# Antibody mutants against rubredoxin

Target, rubredoxin from Pseudomonadota: MFEGSYLGNDARLDPAARLECGICWWVYDPAEGDALAQVPAGTPFAALPAHWCCPNCEAPRHKFMVIADD

Starting antibody Fv, with heavy (H:) and light (L:) chains each numbered sequentially: VH: QVQLVQSGAEVKKPGASVKVSCKASGYTFTSGLMHWVRQAPGQGLEWVGWINTNTGETFYAQKFRGRVTMTRDTSISTAYMELSRLRSDDTAVYYCARDYTDHDTGAAYLGPWGRGTLVTVSS VL: QAVLTQPPSVSGAPGQRVTISCTGSSSKVVNLDWVHWYQQLPGTAPKLLIYEATNRHSGVPDRFSGSKSGTSASLAITGLQAEDEADYYCQSYFRPSIGVVFGGGTQLTVL

Here is the predicted structure of the unmutated complex.
Amino acid sequence: MFEGSYLGNDARLDPAARLECGICWWVYDPAEGDALAQVPAGTPFAALPAHWCCPNCEAPRHKFMVIADD
Amino acid sequence: QVQLVQSGAEVKKPGASVKVSCKASGYTFTSGLMHWVRQAPGQGLEWVGWINTNTGETFYAQKFRGRVTMTRDTSISTAYMELSRLRSDDTAVYYCARDYTDHDTGAAYLGPWGRGTLVTVSS
Amino acid sequence: QAVLTQPPSVSGAPGQRVTISCTGSSSKVVNLDWVHWYQQLPGTAPKLLIYEATNRHSGVPDRFSGSKSGTSASLAITGLQAEDEADYYCQSYFRPSIGVVFGGGTQLTVL
């Protein structure tokens, strides 16, 4: 089991939490956003559009997992 | 329809390098990832890594970091895997496999696969 | 280390049912919903049978089915036929330090 599994519960996500794709391990960082998908810097993962997907492998957002902070 | 055509068998000596190619057709080559998976004779499947065929970004299995290099040439829809400092236990069939994502269901899996390239490392 | 454990071999007579298990060593299997099953006929590339534990890939006969329970996934083959003689692999996705993991493979013999 991957640590920090995202279970679709947006209300429990830290707005600054970084998440990684469970398929390809691409990292979504709220501080950077996703400019190609028109997601501005500062956007929490929970605020991503429902149709947003991993820019690297196109996996849907529910396949992302929270990266534990140090 | 979707086809992955791999380069022919290679025979190498220990210490050499090999570069295997995988030419894609039937889909947009720069859409998604290409994986490389190998299989030693009589053994199971072992993942080597992936390359994003659009950006050139790579992610390698820890065992192969420092020895494997994956590249692509988008003008001919071809991915490459190069393995250096070959040893006899690198003898294997090397497969390329498309990372497929179904946007309707969100399913993600490997397929289709190339037919494989046998690399034999012998002294 | 991250291991997906499969029995090395199984056998059955034509018409019988066989099952092949795929067991994660502990919390190393992140989501059994993401386990895939592949068939590899001799001399050929792997072919996807079941994706995400329970879904049959297009063109796969319904005598192939997948399930999961607890820390294990299973591939079941009913109405066993001679052409089912092959190697079968499960596969999943582990944490980035490990990556993509295949089970050790199961050789199915049809008697």

Every structure and outcome here comes from a computer prediction, and none has been measured.

## The light chain at target Trp25 and Ile23

Is there any predicted binding benefit from L:Arg95 to Asn? No benefit and no harm, so the starting design remains the template, the best design so far and the parent of the next mutant. In this CDR-L3 position, Arg and Asn both only graze target Trp25, which suggests that the long, charged side chain contributes little in this template.

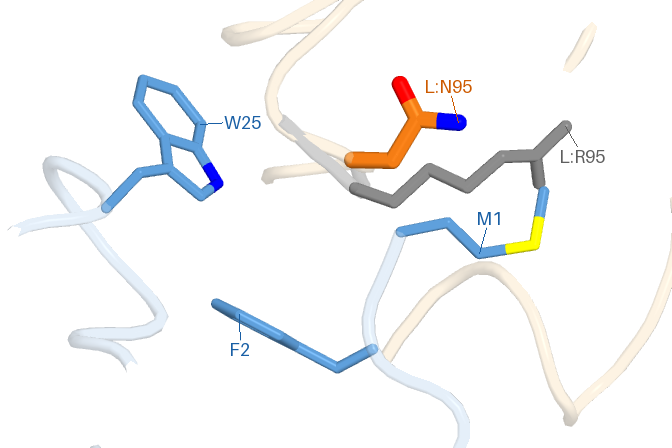
L:Arg95 to Asn, with the old side chain in gray, the new one in orange, and target Met1, Phe2 and Trp25 in blue. In every panel, a dashed line is a polar contact in that particular model; the text counts only contacts that most of the models share.

Which way does predicted binding move for the L:Arg95 to Gln mutant? Sharply downward, and the template keeps Arg. The mutant cannot be placed reliably on the target, so there is nothing to compare with Arg's faint contact with target Trp25. Since the closely related Asn is tolerated, losing the charge does not account for the drop, which remains unexplained.

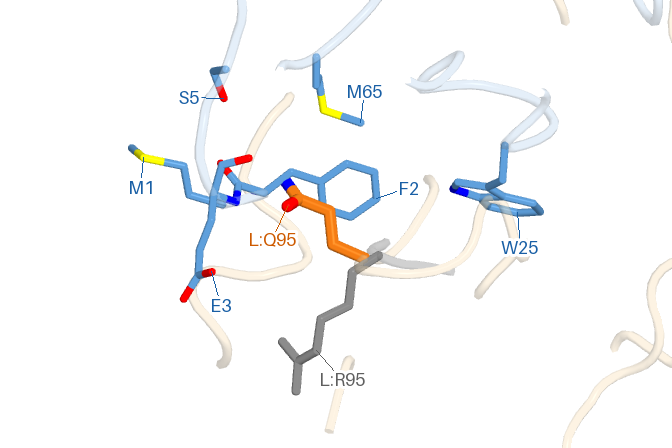
L:Arg95 to Gln, laid onto the template's pose, with target residues including Phe2, Glu3, Trp25 and Met65.

Would L:Trp34 to Ile hurt how the antibody sticks to the target? Yes, it is predicted to hurt, and Trp stays. This framework residue rests against target Gly22, Ile23 and Lys63, whereas the mutant's position on the target is uncertain. Ile is also hydrophobic, but its small, branched side chain probably cannot cover the same surface as a broad indole ring.

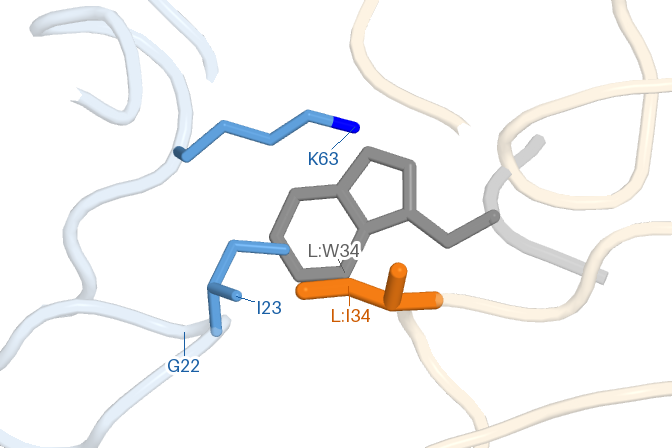
L:Trp34 to Ile, with target Gly22, Ile23 and Lys63.

## The heavy chain at the target's cysteine loops

Is the antibody predicted to bind better with H:Ala108 to Met? Yes, better, and this mutant becomes the template. From CDR-H3, Ala reaches only target Ile23. Met keeps that contact and extends to target Cys57, Ala59 and Lys63, so its long, flexible, nonpolar side chain seems to fill space that a methyl group leaves open.

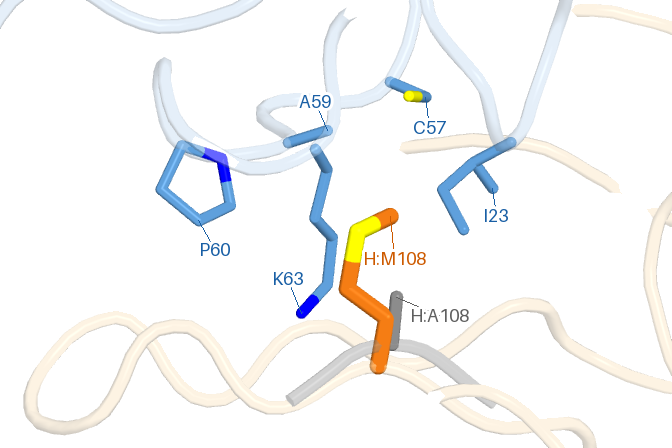
H:Ala108 to Met, with target Ile23, Cys57, Ala59, Pro60 and Lys63.

In which direction does H:Trp50 to Lys push predicted binding? Far downward, so the mutation is dropped. The framework Trp lies against target Cys24 and Asn56, and with Lys there is no dependable model of the complex. A likely cause is the exchange of a wide, flat packing surface for a thin chain whose charge is costly to bury.

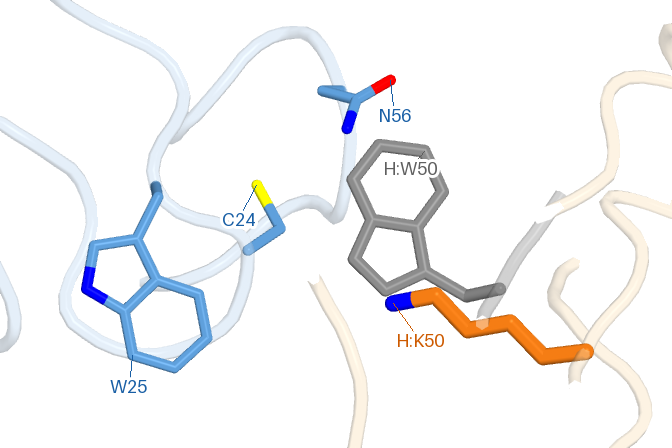
H:Trp50 to Lys, with target Cys24, Trp25 and Asn56.

Is any binding benefit expected from H:Asp99 to Leu? Yes, a predicted benefit, and Leu joins H:Met108 in the template. At this CDR-H3 position Asp only brushes target Ile23, while Leu settles against it. The two side chains have a similar branched shape, so the gain plausibly comes from offering a hydrophobic target residue a hydrocarbon partner in place of a carboxylate.

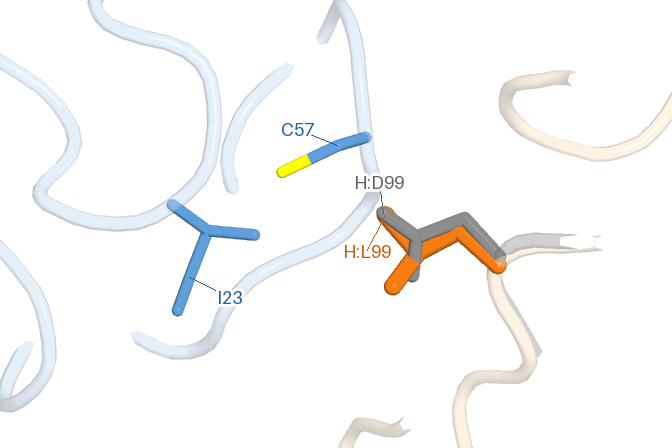
H:Asp99 to Leu, with target Ile23 and Cys57.

## Around target Leu7, Trp25 and Lys63

For the L:Asp33 to Gln mutant, which way does computed binding shift? Neither way, and the template is unchanged. Asp, in CDR-L1, has no consistent contact with the target, and Gln just reaches target Leu7. Elsewhere, the backbone of H:Gly106 gains a hydrogen bond to target Lys63 and L:Lys28 meets target Glu3, but these additions bring no clear advantage.

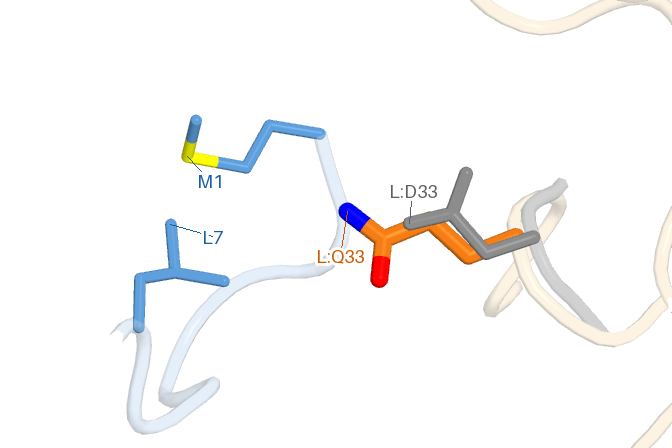
L:Asp33 to Gln, with target Met1 and Leu7.

Would H:Phe59 to Met weaken the antibody's hold? No, it is predicted to have no real effect, and Phe is retained. Both side chains lean on target Trp25 from this framework position. A sizeable nonpolar group appears to be enough here, with or without an aromatic ring.

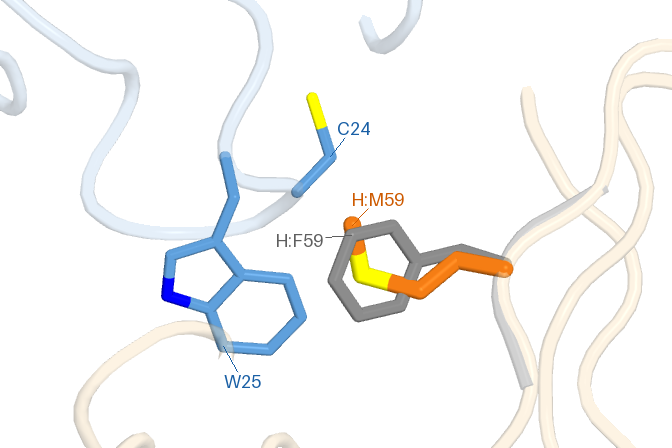
H:Phe59 to Met, with target Cys24 and Trp25.

Does the modelled antibody bind better with L:Glu52 to Tyr? No, worse, so Glu stays. This CDR-L2 residue forms a salt bridge with target Lys63, while Tyr lies against the lysine without pairing with its charge. H:Trp50 gains a hydrogen bond to the backbone of target Cys24, but H:Thr101 loses its packing against target Glu58, as does H:Met108 against target Lys63. The missing charge pair is the simplest explanation, though those other losses may contribute.

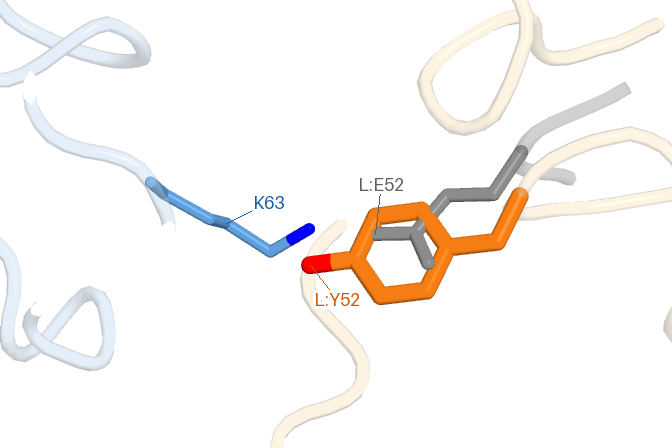
L:Glu52 to Tyr, with target Lys63.

## CDR-L1 and CDR-L3 near the target's N-terminus and strands

Where does L:Val100 to Phe push predicted binding? Nowhere: it stays put, and so does the template. Despite its size, Phe skims target Trp25 from CDR-L3 just as Val does. In the same loop, L:Arg95 gains a salt bridge with target Glu20, contact with target Met65 and a hydrogen bond to the backbone of target Val66. A model can thus show more contacts without ranking higher.

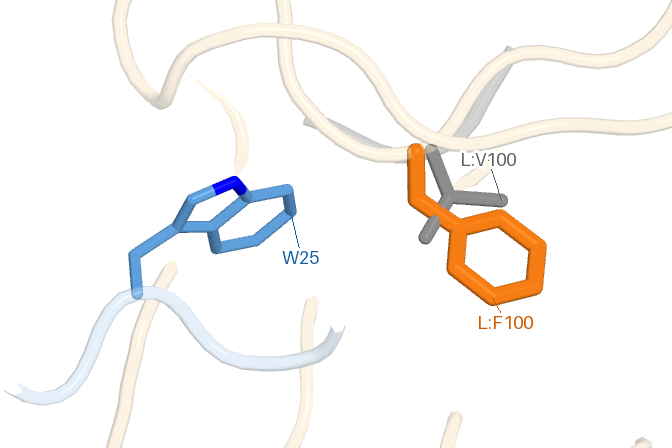
L:Val100 to Phe, with target Trp25.

Does L:Asn31 to Leu bring any predicted binding benefit? Neither benefit nor harm, and Asn is kept. Asn sits against target Phe2 from CDR-L1, whereas Leu sits against target Met65. One contact may simply make up for the other.

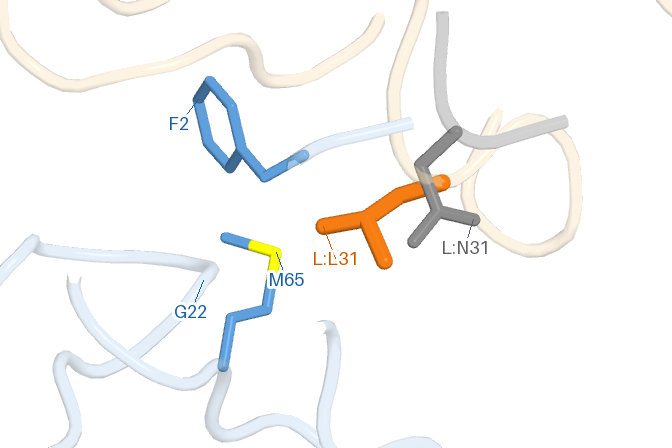
L:Asn31 to Leu, with target Phe2, Gly22 and Met65.

What is the direction of any predicted binding change with L:Val30 to Ala? There is no clear change, and the template stands. Both residues make only glancing contact with target Phe2, so trimming this CDR-L1 side chain probably removes little from the interface.

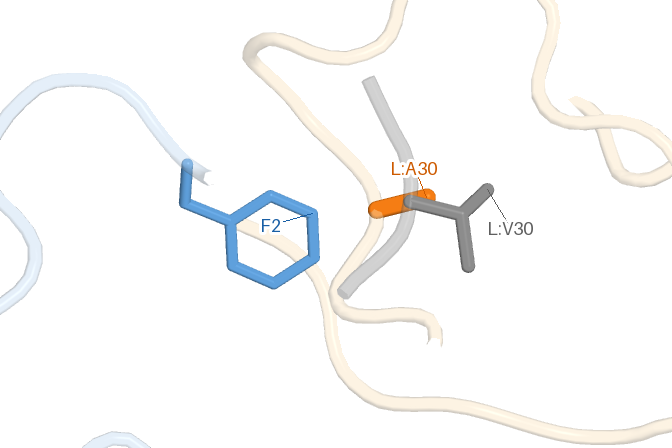
L:Val30 to Ala, with target Phe2.

Would L:Asp33 to Met hurt binding? No, the prediction shows no real effect, and Asp remains. Met nestles against target Leu7, where Asp has no lasting partner. With acidic, neutral polar and nonpolar side chains all faring alike, this CDR-L1 position looks peripheral.

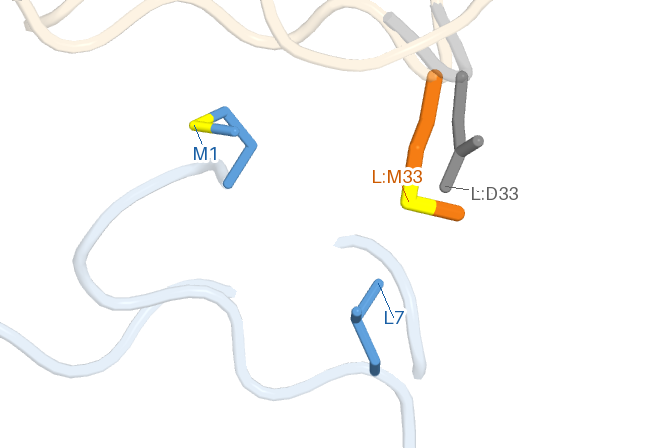
L:Asp33 to Met, with target Met1 and Leu7.

Is the antibody expected to bind better with L:Phe94 to Trp? No, about the same, so the mutation is not carried forward. This CDR-L3 residue makes a hydrogen bond to target Trp25 through its own backbone, which may be why exchanging one ring for another matters little. L:Lys28 also picks up a contact with target Glu3, to no evident benefit.

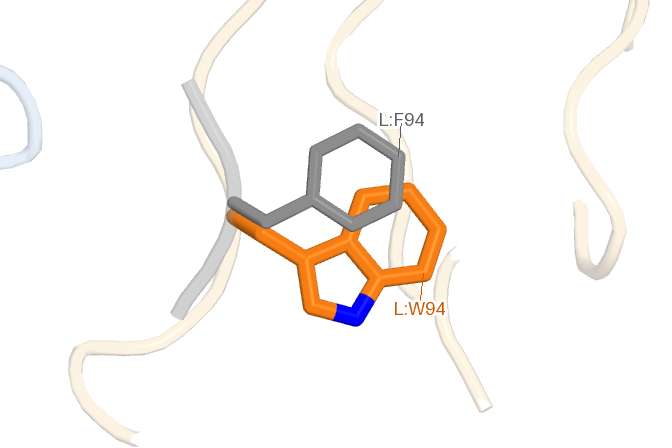
L:Phe94 to Trp, with no target residue close enough to be drawn.

In which direction does L:Phe94 to Gly move predicted binding? Upward, and Gly enters the template. The backbone hydrogen bond to target Trp25 survives, and new contacts gather on target Glu3. L:Ser27 forms a backbone-to-backbone hydrogen bond with it, L:Lys28 rests against it, and L:Arg95 hydrogen bonds to its backbone. The effect seems indirect: less bulk or greater backbone freedom may let the light-chain loops fit the target's N-terminus more closely.

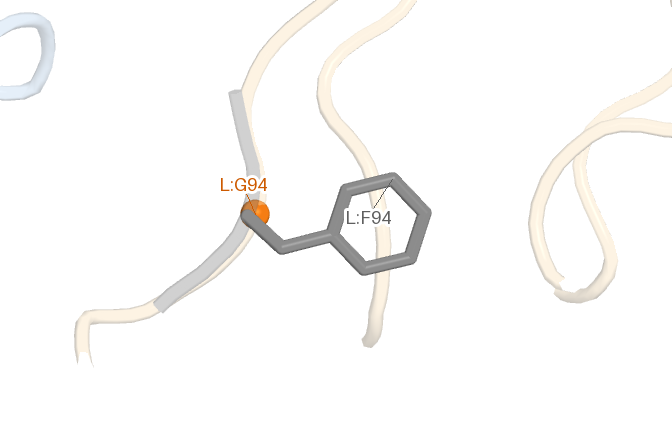
L:Phe94 to Gly, with no target residue near enough to appear.

Is there a predicted binding benefit from L:Asn31 to Ser? None, but no harm either, and the template keeps Asn. The shorter Ser loosens this CDR-L1 position's contact with target Phe2, while L:Val30 comes to rest on target Met65. The L:Ser27 hydrogen bond and the L:Lys28 contact with target Glu3 both disappear without a clear cost, so they are probably dispensable or compensated for.

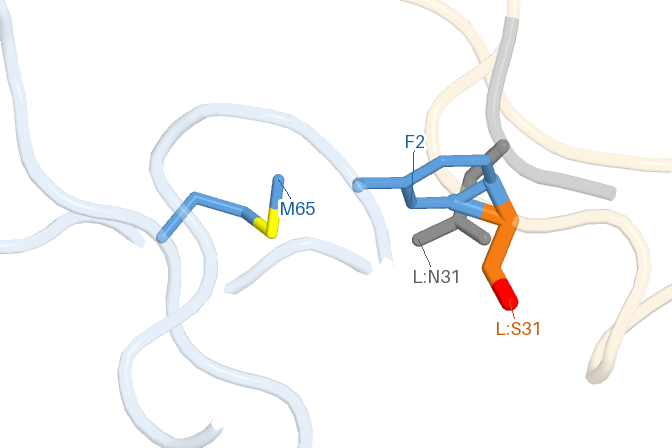
L:Asn31 to Ser, with target Phe2 and Met65.

## The interface as a whole

The best design combines H:Ala108 to Met, H:Asp99 to Leu and L:Phe94 to Gly. It ranks far above the starting design in the predictions, and its interface is modelled with confidence.

Its sequence: VH: QVQLVQSGAEVKKPGASVKVSCKASGYTFTSGLMHWVRQAPGQGLEWVGWINTNTGETFYAQKFRGRVTMTRDTSISTAYMELSRLRSDDTAVYYCARLYTDHDTGAMYLGPWGRGTLVTVSS VL: QAVLTQPPSVSGAPGQRVTISCTGSSSKVVNLDWVHWYQQLPGTAPKLLIYEATNRHSGVPDRFSGSKSGTSASLAITGLQAEDEADYYCQSYGRPSIGVVFGGGTQLTVL

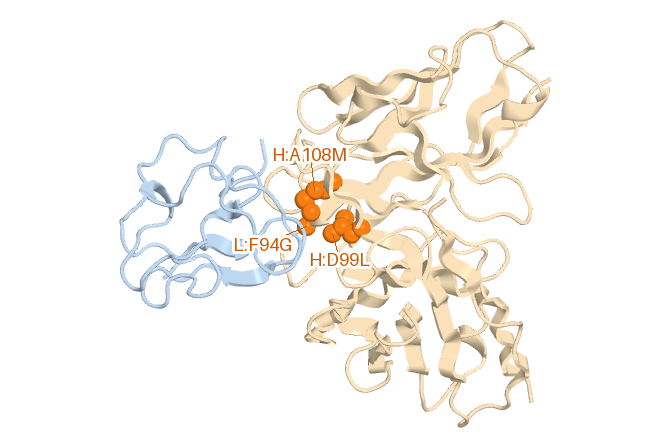
The whole final complex, with the target in pale blue, the antibody in pale orange and the side chains that differ from the start as orange spheres.

The predictions favor a nonpolar surround for target Ile23, supplied by H:Leu99, H:Met108, L:Trp34 and L:Tyr93, with the Met long enough to reach the target's Cys57 loop as well. They also favor the broad ring of H:Trp50 against target Cys24 and Asn56, and the acidic L:Glu52 opposite target Lys63. Target Trp25 is covered by H:Trp47, L:Tyr93, L:Pro96 and H:Phe59, where Met serves about as well.

Polar contacts complete the modelled site. H:Asn52, H:Thr101 and H:His103 hydrogen bond to target Asn56, the Cys57 backbone and Glu58 respectively, although no mutant tests them. L:Arg95 pairs with target Glu20 in the final design. Next to it, L:Gly94 works through its backbone and is preferred to a large aromatic residue.

The substitutions tried at L:Val30, L:Asn31, L:Asp33 and L:Val100 make little difference. What the predictions disfavor is shrinking L:Trp34 to Ile, putting Lys in place of H:Trp50, leaving a carboxylate beside target Ile23, giving up the salt bridge to target Lys63 and, for reasons the contacts do not reveal, changing L:Arg95 to Gln.